Fitting a minibinder to ribulose-phosphate 3-epimerase

The binder covers a patch of ribulose-phosphate 3-epimerase from Vagococcus salmoninarum where helices meet a loop. The helices offer leucine, valine and tyrosine side chains, while the loop presents a phenylalanine among polar neighbours.

Target sequence: MSLKFYPSLMCADFSHLEKEVKALEEAGIDMFHIDIMDGQYVANFAMGVQDIVAVRKATRKPIDVHLMVSNPSLYVNLFISLGVNLIYLHPETVPDLSQVIVEIKNQGCQVGLVISLTTDTEVVKKHLKTIDYLLIMTVPAGFSGQTFEGRSLDTIKRMTNYRQEEQLTFQLVIDGAVTKEIVAETKALGVNGFVLGTSVLFNQLASYKEIMKELRGGES

Starting binder, 68 residues: GAEEEYEKARKQFKEAREEFEEYVREFSKKAKDGDVDDDDIDELIEKDRELEKAFFKLVEARRKRKKS

Backbone model:
Amino acid sequence: MSLKFYPSLMCADFSHLEKEVKALEEAGIDMFHIDIMDGQYVANFAMGVQDIVAVRKATRKPIDVHLMVSNPSLYVNLFISLGVNLIYLHPETVPDLSQVIVEIKNQGCQVGLVISLTTDTEVVKKHLKTIDYLLIMTVPAGFSGQTFEGRSLDTIKRMTNYRQEEQLTFQLVIDGAVTKEIVAETKALGVNGFVLGTSVLFNQLASYKEIMKELRGGES
Amino acid sequence: GAEEEYEKARKQFKEAREEFEEYVREFSKKAKDGDVDDDDIDELIEKDRELEKAFFKLVEARRKRKKS
């Protein structure tokens, strides 16, 4: 099973964003993860349209956006037109979630749903046959550098068990305080992909290339 | 005072967000029709920058209000 690694660009050096994107691409990452916040759904601001435009120019790799905004439907067409390949939605921010999922997929863009620490998992279950990705937050949304929430392991186990029981095909991704140890532990639970931040990839002594080699277990 | 500065920053952020969202709606219509050019993207970036500035002014005003 090939693990997928998604660097969170809000953790990158913004004064050298193009250089960061190129270095990460050379290190063998799978898709760039861009956090979009509106200062209203979460009390922070991360990346914006200007950053998506810059990243798209710098790389042919896939780009995802994690929409932490009060009205994600407003932004779907905008981000797809800028070359975004995957949109993550918080289900509680989308009144007609089924319709928005169809609209994203009809434009050739992949769609994911987010389970935050407070999300009732029953809300997402009816959509799991139609989405491509499920993102489980292991920290509260909106800020980097937080501590992994152990209760997230129970949520991961429940969702991987449900995926197996219902013969579903979505890719399970975790985001928040991901370390080498967390990758190994949650891979065993059935996690497919990992959003990489400051706990493992950014602001480390080792190069991105060295870290990625270690995360993939050396050569395989 | 600090309360007045906070309320001013909050109003300015709300106004900047409303302007940005209206521009996003207009941009999205153009994108759907295939009419987006580099000038449209440059203006979208400028509106995004102004919204970011307004947000961080609000963050600073909030911190000052908490200290007072």

The binder's first helix lays Phe20, Glu21, Val24, Arg25 and Phe27 along the target's Leu74, Tyr75 and Leu78. Its second helix reaches the target's Phe45, Val49 and Gln50. All structures and outcomes here are computed rather than measured, so real binding may differ. Each round is compared with the working design, the best one so far, and substitutions carry forward only when they improve on it.

Round 1. What do E21S and V24Y do together in the first helix?

Result: Predicted affinity falls sharply. The binder's Glu21 rests on the target's Leu74, and its Val24 nestles among Leu74, Tyr75 and Leu78, but the variant has no reliable placement. Tyrosine may be too bulky here, or glutamate may be needed; the pair does not separate these possibilities.

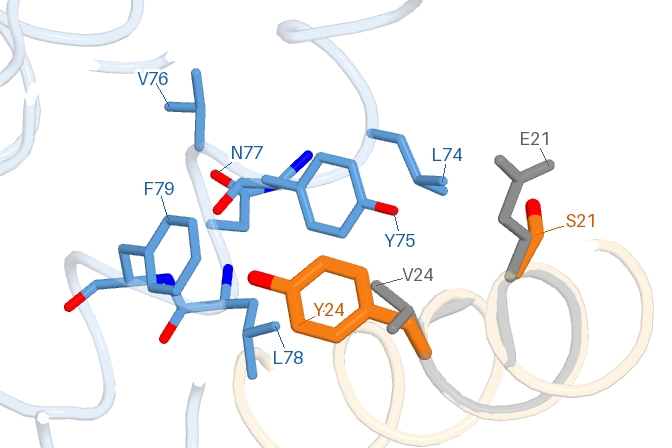
V24Y and E21S are overlaid on the earlier pose near target Leu74, Tyr75 and Leu78, with old side chains gray, new ones orange and target residues blue. These views use one predicted model apiece and draw its polar contacts as dashes; only those that persist from model to model count as bonds in the text.

Round 2. How does A31Y fare toward the end of the first helix?

Result: Predicted binding is about the same. Alanine only grazes the target's Ser81, whereas tyrosine lies against both Asn77 and Ser81. Covering more of this polar edge apparently adds little in this design.

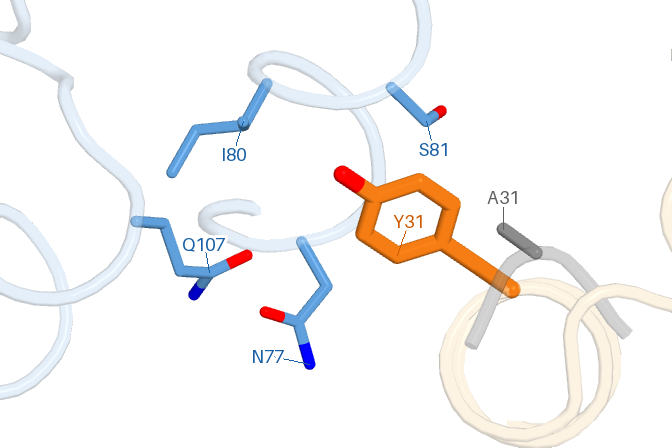
A31Y is shown with target Asn77, Ile80, Ser81 and Gln107.

Round 3. What happens with E21F in the first helix?

Result: The substitution is predicted to diminish binding greatly. Glutamate leans on the target's Leu74, and with phenylalanine the binder finds no dependable position. A hydrophobic neighbour evidently does not guarantee a welcome for a rigid ring, and the site may prefer a flexible chain with a polar tip.

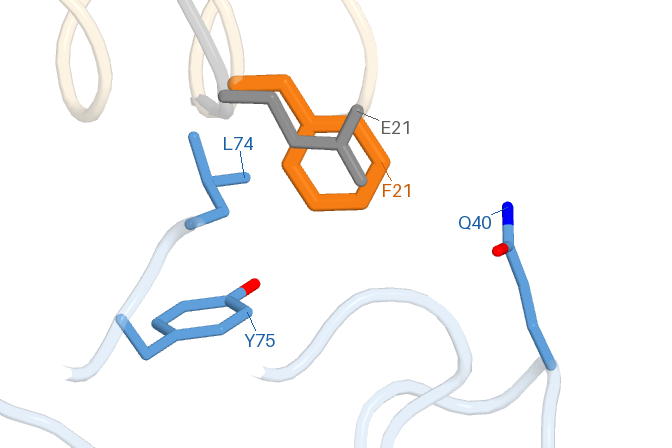
E21F appears beside target Gln40, Leu74 and Tyr75.

Round 4. What does F20M do at the neighbouring position?

Result: The predicted effect is neutral. Phenylalanine sits against the target's Tyr75, which methionine hardly reaches. The binder gains contacts with target Gly39, Ala43 and Val49, while its Asp48 loses hydrogen bonds to Gln50, so gains and losses may cancel.

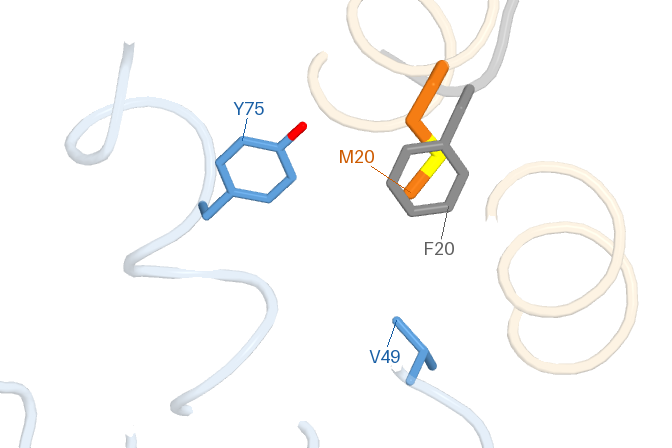
F20M is shown with target Val49 and Tyr75.

Round 5. What follows from L51F in the second helix?

Result: Predicted affinity holds roughly steady. Leucine touches the target's Phe45, and the larger ring reaches Asp38 as well. The binder's Arg17 and Asp48 lose hydrogen bonds to target Gln40 and Gln50, respectively, perhaps offsetting the added packing.

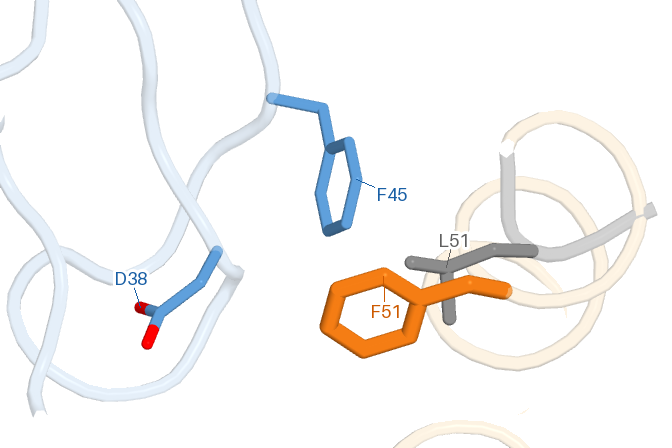
L51F appears with target Asp38 and Phe45.

Round 6. How does R17H in the first helix affect the design?

Result: It is predicted to boost binding, and R17H enters the working design. Arginine hydrogen-bonds to the target's Gln40; histidine fits against both Gln40 and Asp38 and hydrogen-bonds to Asp38. A compact polar ring may suit this loop better than a long chain. The binder's Phe13 now meets target Gly39, and its Glu21 gains a hydrogen bond to target Tyr75, despite lying near the similarly charged Asp38.

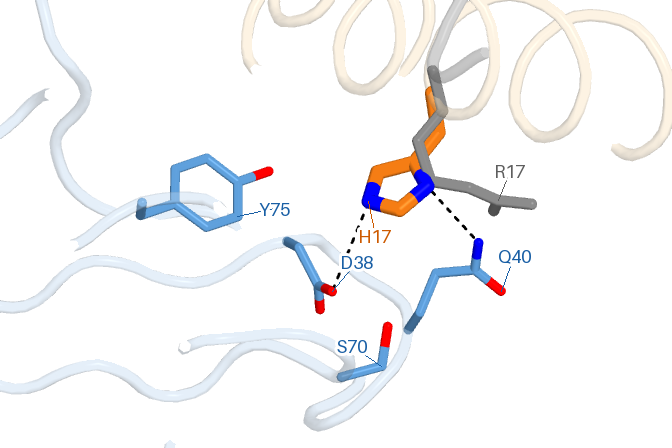
R17H is shown among target Asp38, Gln40, Ser70 and Tyr75.

Round 7. What comes of pairing A31R with L44M, one in each helix?

Result: Predicted binding is essentially unchanged. Arginine keeps alanine's contact with the target's Asn77 and adds hydrogen bonds to its backbone, Ser81 and Gln107. Methionine covers target Val49 and Leu78, as leucine does. The binder's His17 loses its bond to target Asp38, and the new bonds may do little more than replace bonds to water.

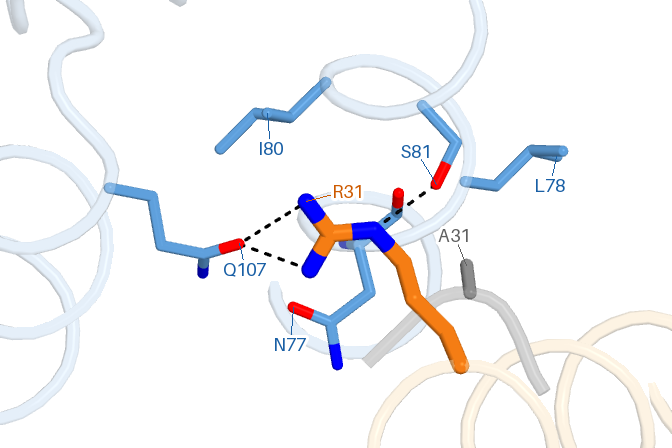
A31R appears near target Asn77, Ser81 and Gln107.

Round 8. What is the effect of A31G?

Result: The predicted effect is strongly negative. Alanine touches the target's Asn77, while glycine makes no lasting contact. The binder also loses interactions with target Asp38, Gly48 and Leu82. Glycine tends to destabilize helices, which could explain such widely scattered losses.

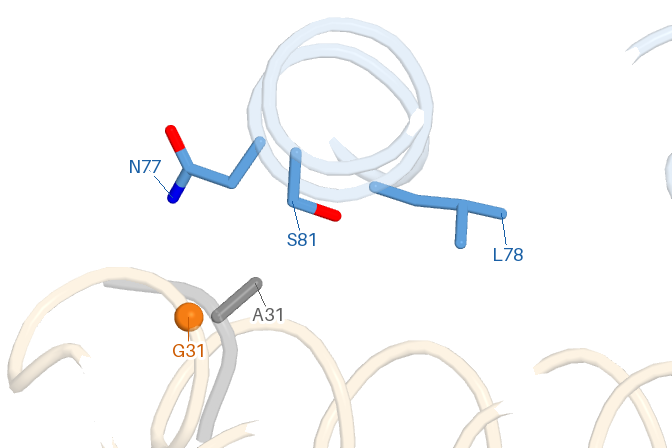
A31G is shown with target Asn77, Leu78 and Ser81.

Round 9. How do E21H and A31L fare together?

Result: Predicted affinity falls steeply. In the working design, Glu21 contacts target Leu74 and hydrogen-bonds to Tyr75, while Ala31 meets target Asn77. The variant cannot be placed with confidence. Round 3 makes the loss of glutamate a plausible cause, although leucine is not tested alone.

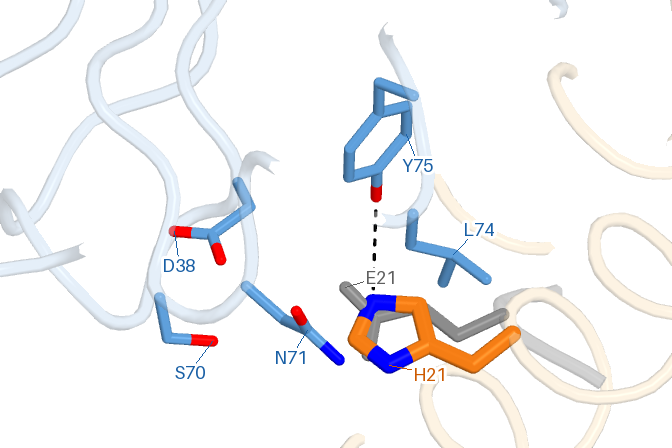
E21H appears with target Asp38, Asn71, Leu74 and Tyr75.

Round 10. What does K14Q do earlier in the first helix?

Result: Predicted affinity stays about level. Neither lysine nor glutamine makes a consistent target contact, which probably explains the tolerance. A hydrogen bond between binder Glu52 and target Gln50 disappears without evident cost.

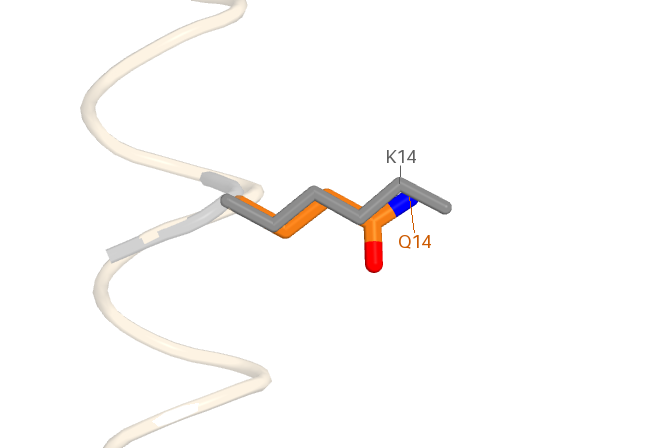
K14Q is shown with no target residue close enough to draw.

Round 11. What happens when S28T and K32R are combined in the first helix?

Result: The pair is predicted to diminish binding. Serine hydrogen-bonds to the backbone of target Leu74, whereas threonine rests on Asn77 instead. Lysine brushes that asparagine, and arginine holds no stable contact. The binder's Glu21 also loses its hold on target Tyr75, which may outweigh new packing at Ala43 and Phe45. Neither substitution can be blamed alone.

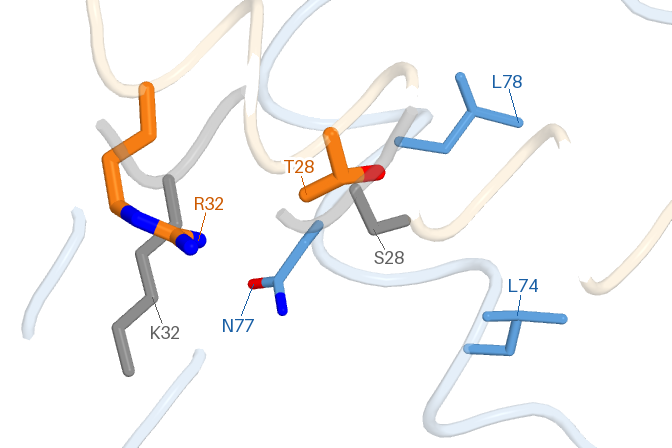
S28T and K32R appear beside target Leu74, Asn77 and Leu78.

Round 12. How does the design respond to L51A in the second helix?

Result: Predicted affinity rises, and L51A joins R17H in the working design. Alanine gives up most of leucine's contact with the target's Phe45, but binder Phe13 now reaches that ring, and binder Phe20 and Ile45 meet target Val49. The smaller side chain may let the helices settle in a way that leucine and phenylalanine do not. This comes despite lost hydrogen bonds to target Asp38 and Leu74 and lost packing at Asn77.

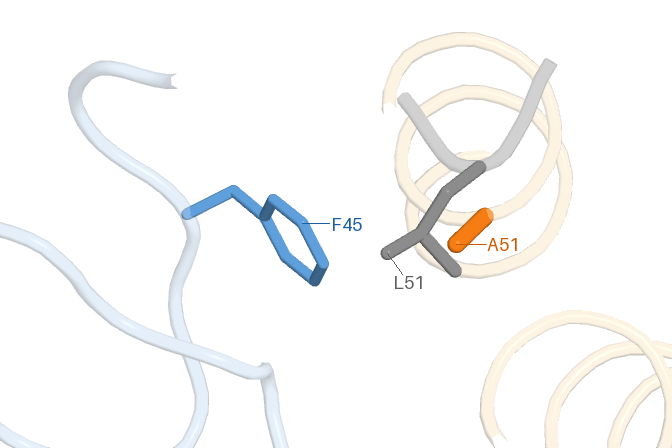
L51A is shown next to target Phe45.

Round 13. What does F20L do in the first helix?

Result: The predicted effect is negative. Phenylalanine spans the target's Val49 and Tyr75, while leucine merely skims Tyr75. The binder's Glu21 also leaves Tyr75 and bonds to target Asn71. Methionine is tolerated in round 4, before the ring reaches Val49, so the ring may matter more in this arrangement.

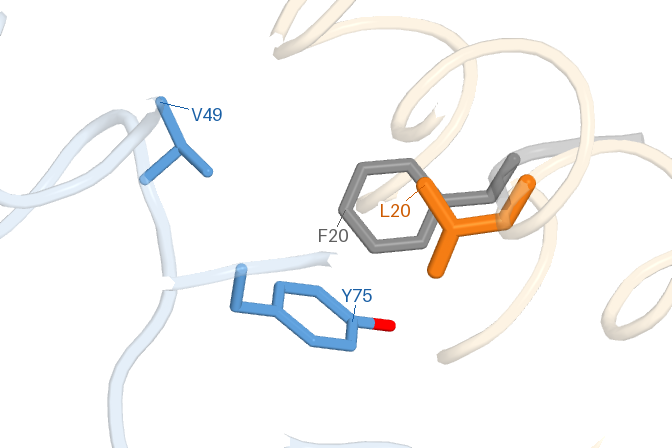
F20L appears with target Val49 and Tyr75.

Round 14. What follows from F55Q in the second helix?

Result: Predicted binding hardly changes. Phenylalanine covers the target's Gly39, Ala43, Asn44 and Phe45, and glutamine retains only Phe45. Binder Phe20 loses its packing too, while contacts form with target Val53, Leu74 and Asn77. The contacts do not readily explain why the losses cost so little.

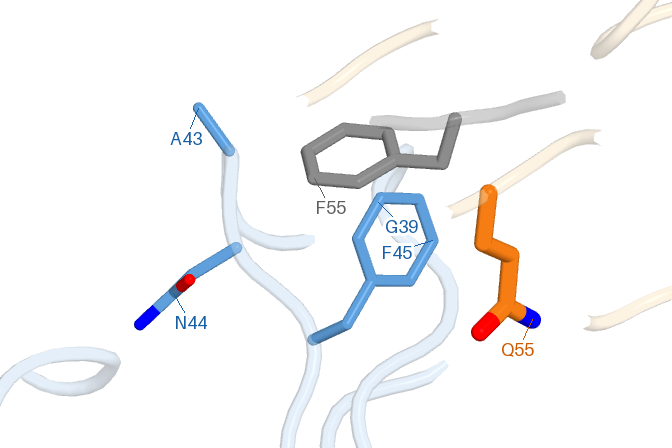
F55Q is shown with target Gly39, Ala43, Asn44 and Phe45.

Round 15. What do A31Y and D48E do together, one in each helix?

Result: The pair is predicted to boost binding, and both substitutions are kept. Where alanine grazes the target's Ser81, tyrosine covers Asn77 and Ser81 and hydrogen-bonds to Gln107. Glutamate preserves aspartate's bond to the backbone of target Val49 and also reaches Gly48, plausibly through its extra length. Binder Phe27 and Ser28 gain contacts with target Ser81 and Asn77, respectively. A31Y alone is neutral on the starting design, but neither substitution is isolated on this one, so the credit belongs to the pair.

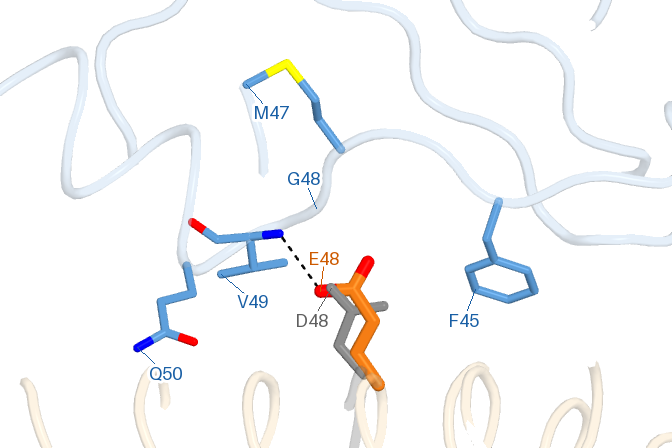
D48E appears near target Phe45, Gly48, Val49 and Gln50.

The best design carries R17H, A31Y, D48E and L51A. Its predicted binding is far better than that of the starting design, and its interface is modelled with confidence.

Final sequence: GAEEEYEKARKQFKEAHEEFEEYVREFSKKYKDGDVDDDDIDELIEKEREAEKAFFKLVEARRKRKKS

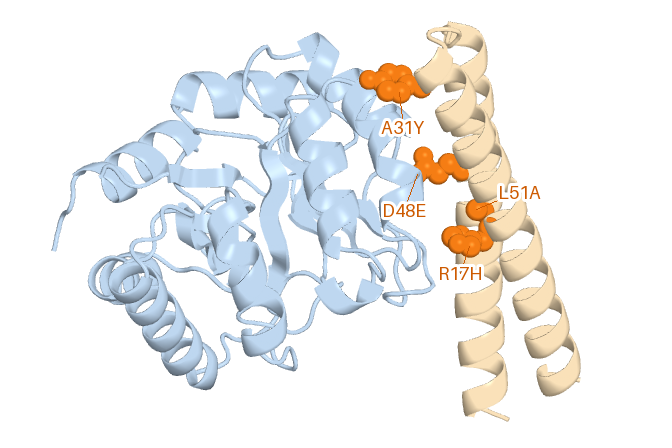
The whole final complex shows the target in pale blue, the binder in pale orange and the changed side chains as orange spheres.

The predictions favor a binder that covers both the target's helices and its loop. Hydrophobic side chains at binder positions 20, 24, 27, 44 and 45 meet target Val49, Leu74, Tyr75 and Leu78, although most are not tested individually. Binder Phe13, Phe55 and Phe56 gather around target Phe45, with a small alanine preferred at 51 and glutamine tolerated at 55.

Among the binder's polar contacts, the predictions favor histidine at 17 against target Asp38 and Gln40, and glutamate at 21 beside target Tyr75. They also favor glutamate at 48, bonded to the backbone of target Val49, together with tyrosine at 31, reaching target Gln107. They argue against glycine at 31, leucine at 20, and the pairs E21S with V24Y and S28T with K32R. Above all, they favor keeping the binder's Glu21, since every variant that replaces it loses a reliable position on the target.